# Mutating a minibinder against a UDP-glucose/GDP-mannose dehydrogenase domain

The target is a UDP-glucose/GDP-mannose dehydrogenase N-terminal domain-containing protein from Pseudomonadota.

Target sequence: MPPTQAHLTDPTTPIAIIGLGNVGLPLAVEFGKQRPVIGFDIHQARVAELQADHDGTRETTPEDLAAARHLRCSSDPQALRDCRIYIVTVPTPVDDAKRPDLSPLIKASETVGQALNPGDLVIDESTVYPGCTEDDCAPVLERTSGLTYAVGAKKRTRPGFPRFSHVLVFPVSKGDRH

Starting binder sequence: MKDINEKFDSFIEEFEEKKKEFKNSEELEKELEKLYNELKKDIESDESLSAKEKAKNIKKLYHIINAYGSIFGFSQ

Predicted structure:
């Protein structure tokens, strides 16, 4: 069996960016300049404009999109089947009552769960409340994939430095770690 | 061509090459913190960027660093 770490660090391993808004698209473009990236968005019109090197939101230039030679955008969930790393960047809009709408995050989790394989990594880059990844996303991922997640080791971060939490690891074999 | 965009490109190229040398997540996190602080300082001091542009680029930097740290910090 191949080690789980080797496939995740292999530069040819495809990354899926789920959600091509103001967070996801810049990530997809920067990674897509260097390595395989599937940019996934459920909105077909959004995907079509990006496939034509046009970003209607003006977050990226046509030159940057063209430079991302390894980026492929798609609204077809089947495009995700070979990805091993999923970065979820869907919006969490707030309503008039200032409550986050988790519907995009839950839908993204269903889509990702249908594509997951043992050894895959899910990274939640959406801005939500503490515990949302484990309480709201993980159950959906497990139900749709049939896999069991393991929470990654906690990483301490300094103020103003990015956290490495909100990561769900799906082990290659049965959860032999407890 | 913007200097900040070139710095993002250079960061990713350099990190993709250097990641082959890291033995553990502590070495990785230390390098990512160094790169985060260096580029953040460059963005904050760039007088060609508006305050809104600075905030947007710092947000982009945050997510790139978090993605890399997650991939390599939990793959070991």
């Amino acid at each position: 069996m191949p080690p789980t770490q080797a496939h995740l660090t292999d530069p040819t391993t495809p990354i899926a960016i789920i959600g091509l808004g103001n967070v996801g698209l810049p990530l997809a473009v920067e990674f897509g300049k260097q390595r395989p990236v599937i940019g996934f968005d459920i909105h077909q019109a959004r995907v079509a404009e990006l496939q034509a090197d046009h970003d209607g939101t003006r977050e990226t230039t046509p030159e940057d999109l063209a430079a991302a030679r390894h980026l492929r955008c798609s609204s077809d969930p089947q495009a995700l089947r070979d990805c091993r790393i999923y970065i979820v960047t869907v919006p969490t809009p707030v309503d008039d009552a200032k409550r986050p709408d988790l519907s995009p995050l839950i839908k993204a989790s269903e889509t990702v769960g249908q594509a997951l394989n043992p050894g895959d990594l899910v990274i939640d880059e959406s801005t939500v409340y503490p515990g949302c990844t484990e309480d709201d996303c993980a159950p959906v991922l497990e139900r749709t994939s049939g896999l069991t997640y393991a929470v990654g080791a906690k990483k301490r971060t300094r103020p103003g430095f990015p956290r490495f939490s909100h990561v769900l690891v799906f082990p290659v074999s049965k959860g032999d770690r407890h | 061509m913007k200097d900040i965009n070139e710095k993002f490109d250079s960061f990713i190229e350099e990190f993709e090459e250097k990641k082959k040398e890291f033995k553990n997540s502590e070495e990785l996190e230390k390098e990512l913190e160094k790169l985060y602080n260096e580029l953040k300082k460059d963005i904050e001091s760039d007088e060609s960027l508006s305050a809104k542009e600075k905030a947007k680029n710092i947000k982009k930097l945050y997510h790139i660093i978090n993605a890399y740290g997650s991939i390599f910090g939990f793959s070991q």

All structures and all gains or losses in binding described here are computed, and none has been checked by experiment.

## Helices 2 and 3

The first candidate carries p.Glu33Asp and p.Asn37Gln in helix 2. Glu33 lies against target Arg158 and Phe161, forming a salt bridge with the arginine, while Asn37 has no lasting partner. Predicted affinity holds steady, and the starting design remains the parent sequence. The shorter Asp33 keeps the bridge but loses the packing, and Gln37 finds no partner either.

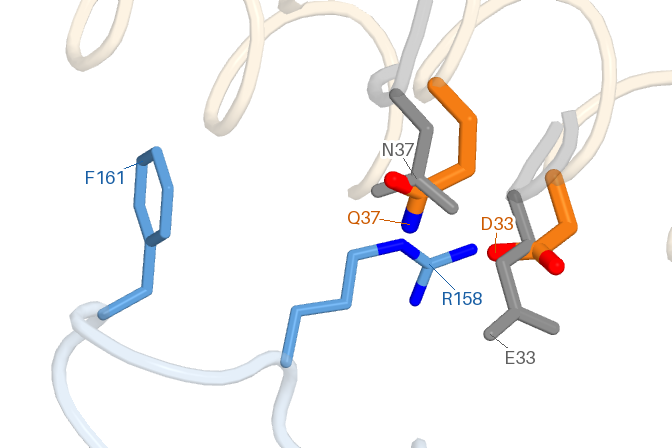
The mutations p.Glu33Asp and p.Asn37Gln with target Arg158 and Phe161; in close-ups, old side chains are gray, new ones orange and target residues blue. Here and below, any dashes link polar atoms that lie close in one sampled model; the description keeps to bonds found in a majority of the models.

In helix 3, p.Lys56Met replaces a lysine that grazes target Glu59, and p.Phe74Trp enlarges a ring resting on target Gly152, Phe164 and Val167. The candidate scores level with the parent sequence and is set aside. Met56 leans on Glu59, and Trp74 shifts to target Leu8, Leu121 and Val169, apparently trading one nonpolar surface for another.

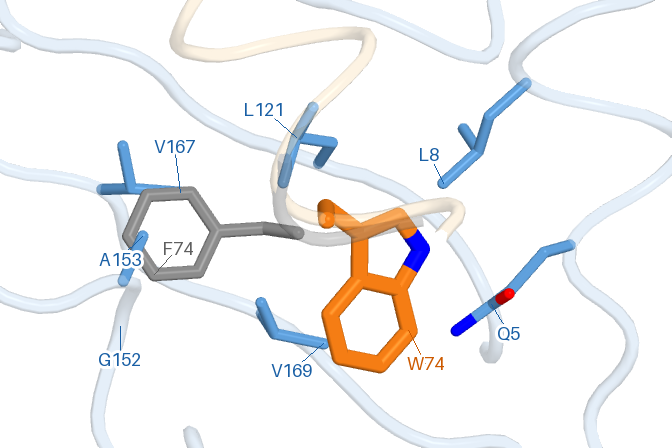
The mutation p.Phe74Trp near target Leu8, Leu121, Gly152, Val167 and Val169.

Next come p.Lys19Met, p.Ile64Val and p.Ala67Glu. Lys19, in helix 1, hydrogen-bonds to the backbone of target Thr9. In helix 3, Ile64 contacts target Leu27 and Glu30, while Ala67 touches target Phe31 and makes a backbone hydrogen bond with target Glu125. The modelled interaction gets weaker, so all three are dropped. Met19 has no steady contact, Val64 keeps only Leu27, and Glu67 sits among target Leu27, Phe31 and Ile87, close to the like charge of Glu125. Burying an acid there is probably costly, though any of the mutations could contribute.

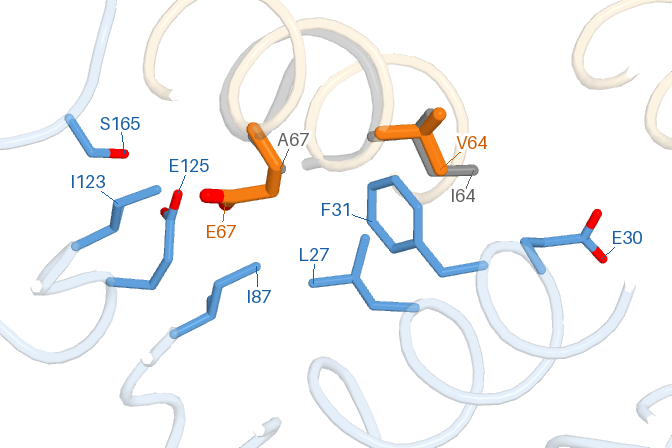
The mutations p.Ala67Glu and p.Ile64Val with target Leu27, Glu30, Phe31, Ile87 and Glu125.

## Helix 1 and helix 3

The mutation p.Asn5Ser shortens a helix 1 residue that only brushes target Asp64. Predicted affinity hardly moves, and Asn5 stays. Ser5 hydrogen-bonds to Asp64, but binder Ile12 loses contact with target Glu30, and the two effects may cancel.

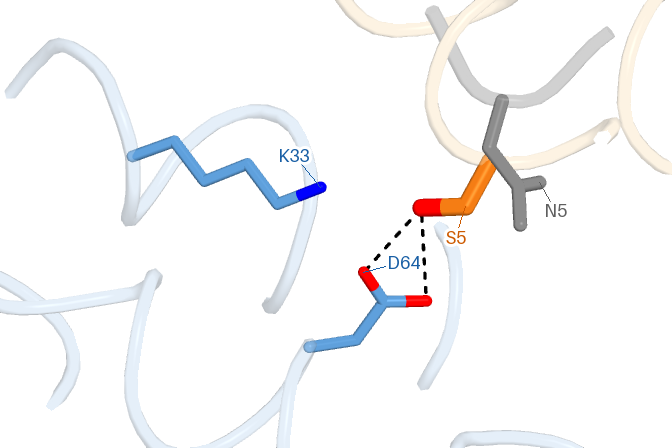
The mutation p.Asn5Ser with target Lys33 and Asp64.

With p.Gly69Ile, a side chain is added where helix 3 just reaches target Phe164. The prediction is a tie, leaving the parent sequence unchanged. Ile69 meets target Phe161 and Phe164, and the contacts do not explain why this brings no gain.

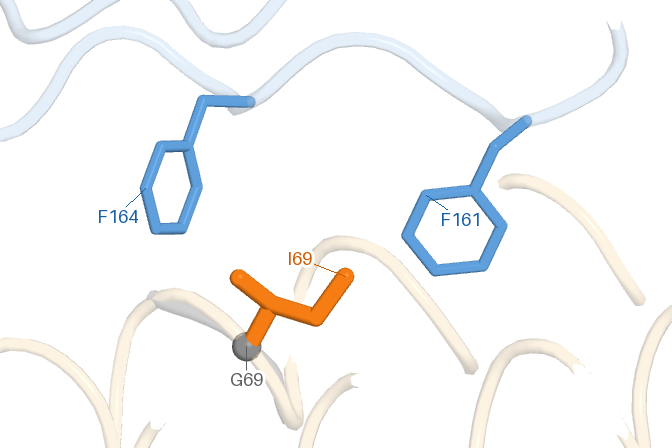
The mutation p.Gly69Ile beside target Phe161 and Phe164.

Another candidate pairs p.Glu29Tyr, at a helix 2 residue resting on target Phe161, with p.Ala67Ile, at the alanine beside target Phe31 and Glu125. Predicted affinity rises, and this becomes the parent sequence. Tyr29 lies against target Lys155 and Phe164. Ile67 contacts Phe31, Glu125 and target Ile87, while binder Ile64 now reaches Phe31 too. Filling this largely hydrophobic site without adding charge is a plausible benefit, but the tyrosine's share cannot be separated.

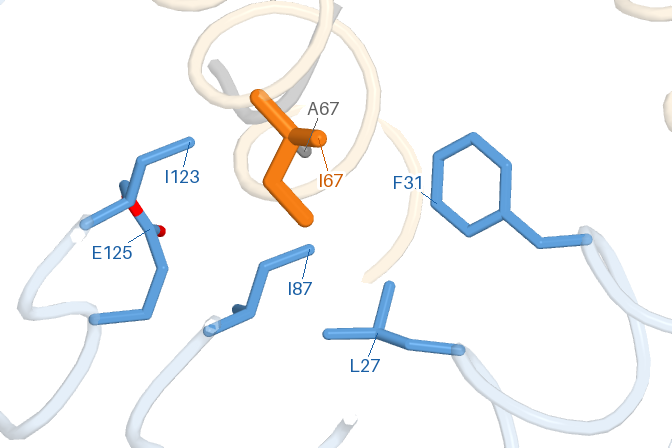
The mutation p.Ala67Ile among target Leu27, Phe31, Ile87, Ile123 and Glu125.

Near the binder's C-terminus, p.Ser75Ala removes the hydroxyl from a residue touching target Gln5. The candidate scores about the same and is not kept. Ala75 only skims target Gln5, Leu8 and Thr9, suggesting that this position contributes little.

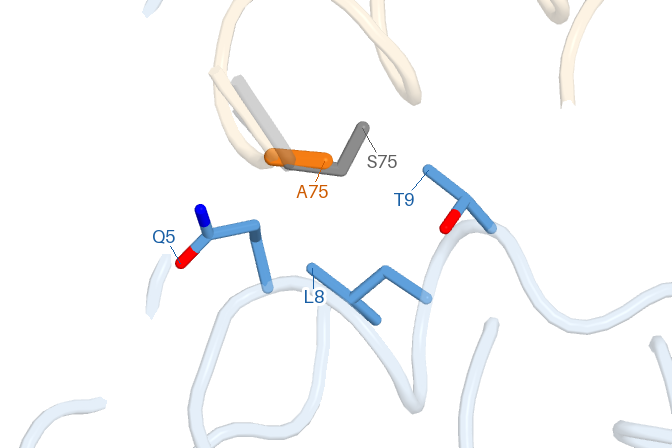
The mutation p.Ser75Ala near target Gln5, Leu8 and Thr9.

## Facing the target's strands

The mutations p.Ile12Met, p.Glu33Asp and p.Ser70Leu arrive together, one on each helix. Ile12 contacts target Glu30 and Gln34, Glu33 pairs with target Arg158, and Ser70 rests on target Ile123. This candidate comes out ahead in the prediction, and all three are carried forward. Met12 additionally reaches target Phe31, and Leu70 spans Ile123 and Val167 on the target's strands. Asp33 loses the salt bridge, while binder Tyr29 settles against Arg158. Since Asp33 was part of an earlier tie, the added hydrophobic packing at 12, 70 or both is the likelier cause.

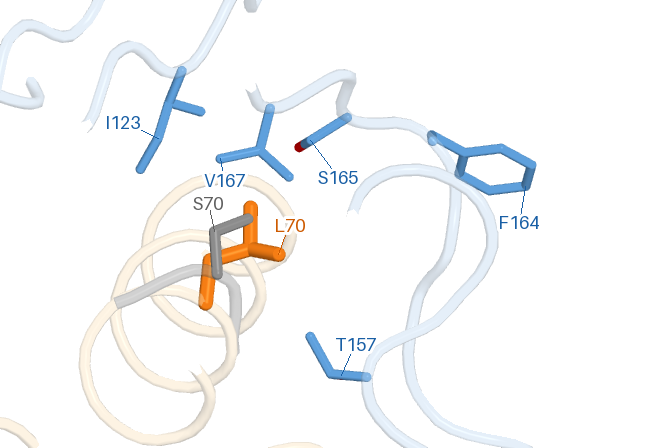
The mutation p.Ser70Leu with target Ile123, Ser165 and Val167.

The next candidate combines p.Asp33Leu, p.Ile71Tyr and p.Phe74Ala. Asp33 scarcely meets target Phe161, Ile71 contacts target Leu8 and Ile85, and Phe74 now covers target Leu121, Ala153, Val167 and Val169. Predicted affinity falls, and the parent sequence stands. Leu33 gains Phe161, but Ala74 retains only a faint touch on Val167. Tyr71 leaves Ile85 for target His7 and Leu121 and hydrogen-bonds to the Leu8 backbone. Lost packing on the strands may be responsible, though no mutation is isolated.

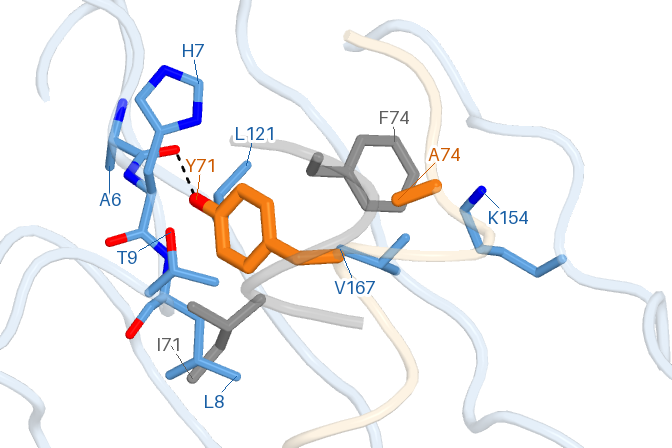
The mutations p.Phe74Ala and p.Ile71Tyr near target His7, Leu8, Leu121 and Val167, with the old binder laid onto the new pose.

Then p.Phe74Ala is tried with p.His63Arg and p.Ser75Ala. Besides the Phe74 contacts just described, His63 lies on target Val23 and Leu27 and hydrogen-bonds to target Glu125, and Ser75 touches target Thr9. The modelled interaction is about as strong as before, and nothing is adopted. Arg63 keeps Val23 and Leu27 and forms a salt bridge with Glu125, Ala74 touches target Leu121, and the Ala75 backbone bonds to that of target Gln5. Either the ring at 74 is dispensable or the new contacts offset its loss.

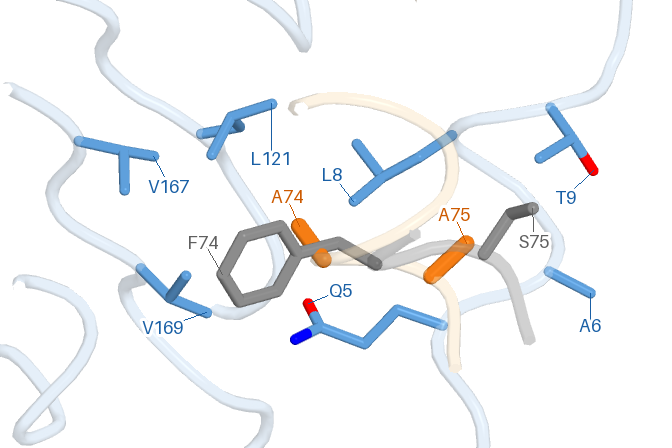
The mutations p.Phe74Ala and p.Ser75Ala near target Gln5, Thr9, Leu121, Val167 and Val169.

## Around target Glu125 and Glu30

One candidate joins p.Asn66Leu to p.Ser75Ala. Asn66, in helix 3, hydrogen-bonds to target Glu125 and Ser165, and Ser75 sits against target Thr9. It scores below the parent sequence and is discarded. Leu66 contacts target Phe164 but cannot make those bonds, and Ala75 touches the target only lightly. As p.Ser75Ala alone made no difference earlier, losing the asparagine is the more probable cause.

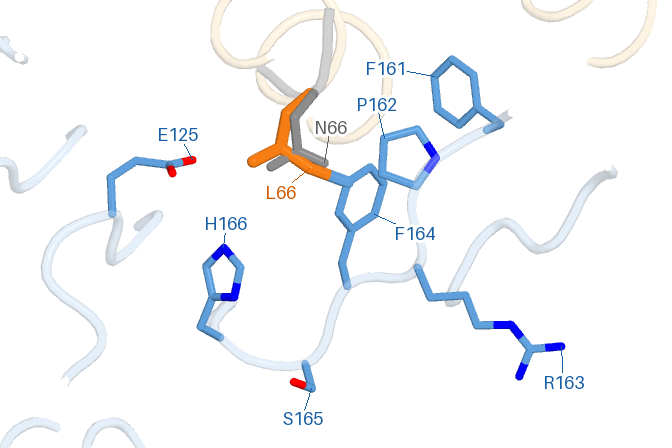
The mutation p.Asn66Leu with target Glu125, Phe164 and Ser165.

The mutation p.Leu70Ile moves the branch point of the side chain covering target Ile123 and Val167. Predicted affinity is essentially unchanged, so Leu70 remains. Ile70 keeps both partners and adds target Leu121, suggesting that either aliphatic shape suits this patch.

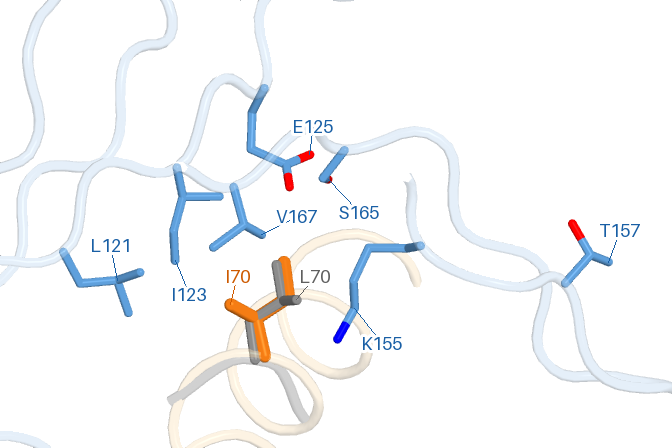
The mutation p.Leu70Ile with target Leu121, Ile123 and Val167.

In helix 1, p.Phe8Lys puts a positive charge in place of a ring lying against target Glu30. Predicted affinity falls sharply, and Phe8 is retained. Lys8 forms a salt bridge with Glu30, but binder Lys60 loses its own bridge and packing there. The new lysine seems to displace an existing partner, and removing the ring may also loosen the binder's helical bundle.

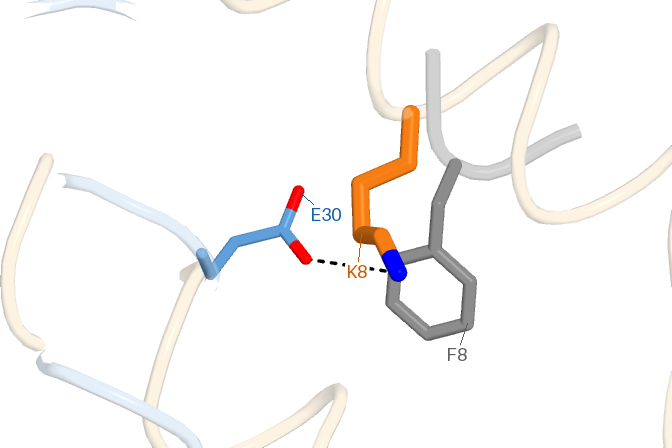
The mutation p.Phe8Lys beside target Glu30, with the old binder laid onto the new pose.

## The middle of helix 3 and the target's loops

The pair p.Tyr62Phe and p.Ile67Val trims two side chains. Tyr62 rests on target Pro162 and Phe164, and Ile67 on target Phe31 and Ile87. The candidate comes out behind in the prediction and goes no further. Phe62 shifts to target Phe161 and Arg163, while Val67 keeps the same partners with less bulk. The salt bridge from binder Lys56 to target Glu59 also disappears. A looser fit at either mutated position could explain the loss.

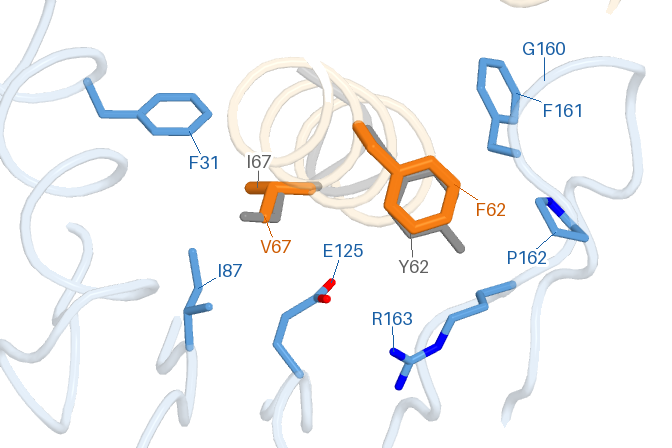
The mutations p.Ile67Val and p.Tyr62Phe with target Phe31, Ile87, Phe161, Pro162 and Arg163.

On its own, p.Ile67Pro replaces the same isoleucine against target Phe31 and Ile87. The candidate scores far below the parent sequence and is rejected. No reliable bound arrangement emerges, so new contacts cannot be assigned. Proline lacks the backbone hydrogen that a helix needs and probably distorts helix 3 at the heart of the interface.

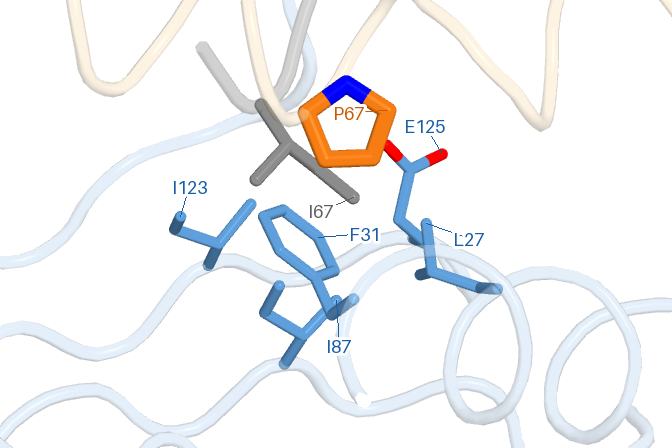
The mutation p.Ile67Pro with target Leu27, Phe31, Ile87 and Glu125.

One turn away, p.Ile64Leu reshapes a residue touching target Glu30 and Phe31. The modelled interaction gets weaker, so Ile64 stays. Leu64 keeps both neighbors and adds target Leu27, and these contacts do not account for the drop. With valine also appearing in a lower-scoring candidate, the site may prefer isoleucine's exact shape.

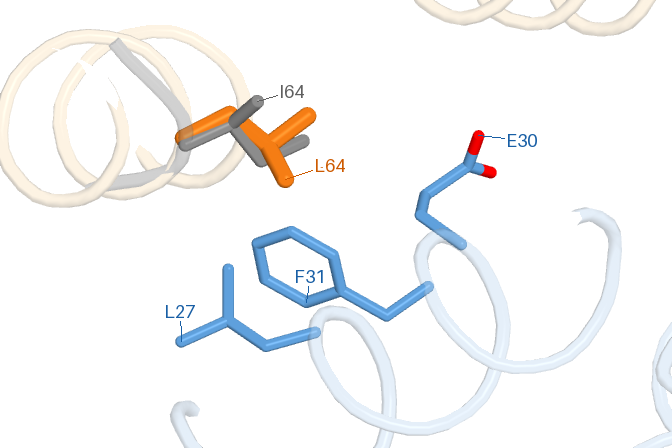
The mutation p.Ile64Leu with target Leu27, Glu30 and Phe31.

With p.Asn66Phe, an aromatic ring replaces the amide bonded to target Glu125 and Ser165. Predicted affinity falls, and the parent sequence is kept. Phe66 presses against Glu125 and target Phe164 without those hydrogen bonds. As with leucine, nonpolar contact seems a poor substitute, perhaps because the target's carboxylate is covered and left short of a partner.

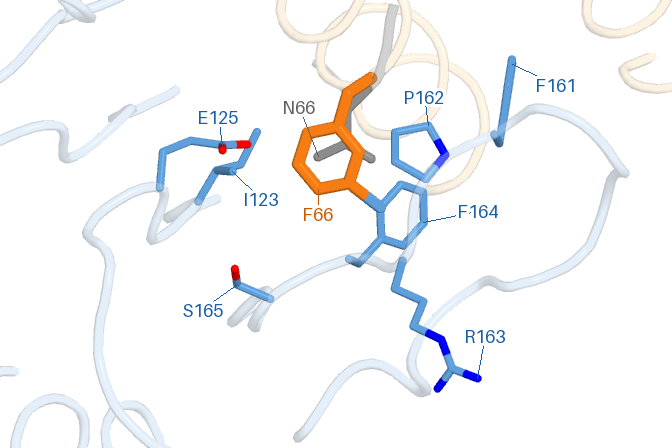
The mutation p.Asn66Phe with target Glu125, Phe164 and Ser165.

Across the interface in helix 1, p.Lys19Arg exchanges a lysine that sits near the like charge of target Arg35. Predicted affinity rises, making this candidate the parent sequence. Arg19 hydrogen-bonds to the backbone of target Thr9, a bond that lysine makes in only some models and methionine does not make. The longer arginine, with its guanidinium group, may hold it more reliably.

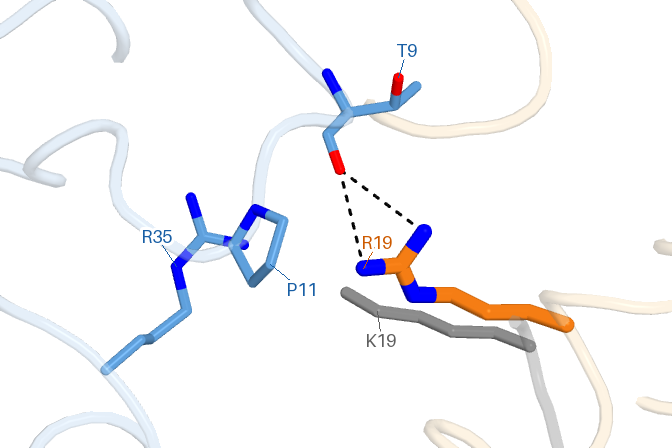
The mutation p.Lys19Arg with target Thr9, Pro11 and Arg35.

## What the predictions favor

The best design carries p.Ile12Met, p.Lys19Arg, p.Glu29Tyr, p.Glu33Asp, p.Ala67Ile and p.Ser70Leu. Its predicted affinity is far above that of the starting design, and its interface is modelled with confidence.

Final binder sequence: MKDINEKFDSFMEEFEEKRKEFKNSEELYKELDKLYNELKKDIESDESLSAKEKAKNIKKLYHIINIYGLIFGFSQ

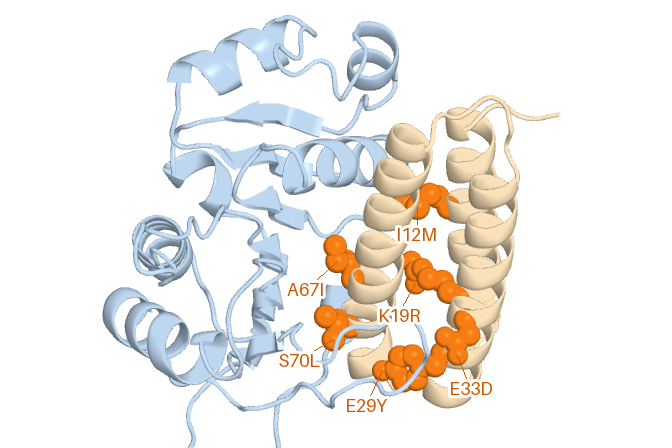
The final complex, with the target pale blue, the binder pale orange and side chains that differ from the start as orange spheres.

The predictions favor an unbroken helix 3 that lays aliphatic side chains on the target's hydrophobic surface. Binder Ile64 and Ile67 cover target Leu27, Phe31 and Ile87, leucine or isoleucine at 70 covers target Ile123 and Val167, and Ile71 meets target Ile85. Binder Met12 adds contact with target Phe31, and Tyr29 lies on target Arg156 and Arg158, although neither was tested alone.

Around this core, the models favor polar partners: binder Asn66 and His63 for target Glu125, Lys60 for target Glu30 with binder Phe8 alongside, and Arg19 for the target's Thr9 backbone. Binder positions 5, 69 and 75 appear tolerant, as does 74 in some combinations.

The predictions argue against proline at binder position 67, lysine at 8, leucine at 64 and nonpolar residues at 66. Less certainly, since other mutations came with them, they also disfavor glutamate or valine at 67 and tyrosine at 71.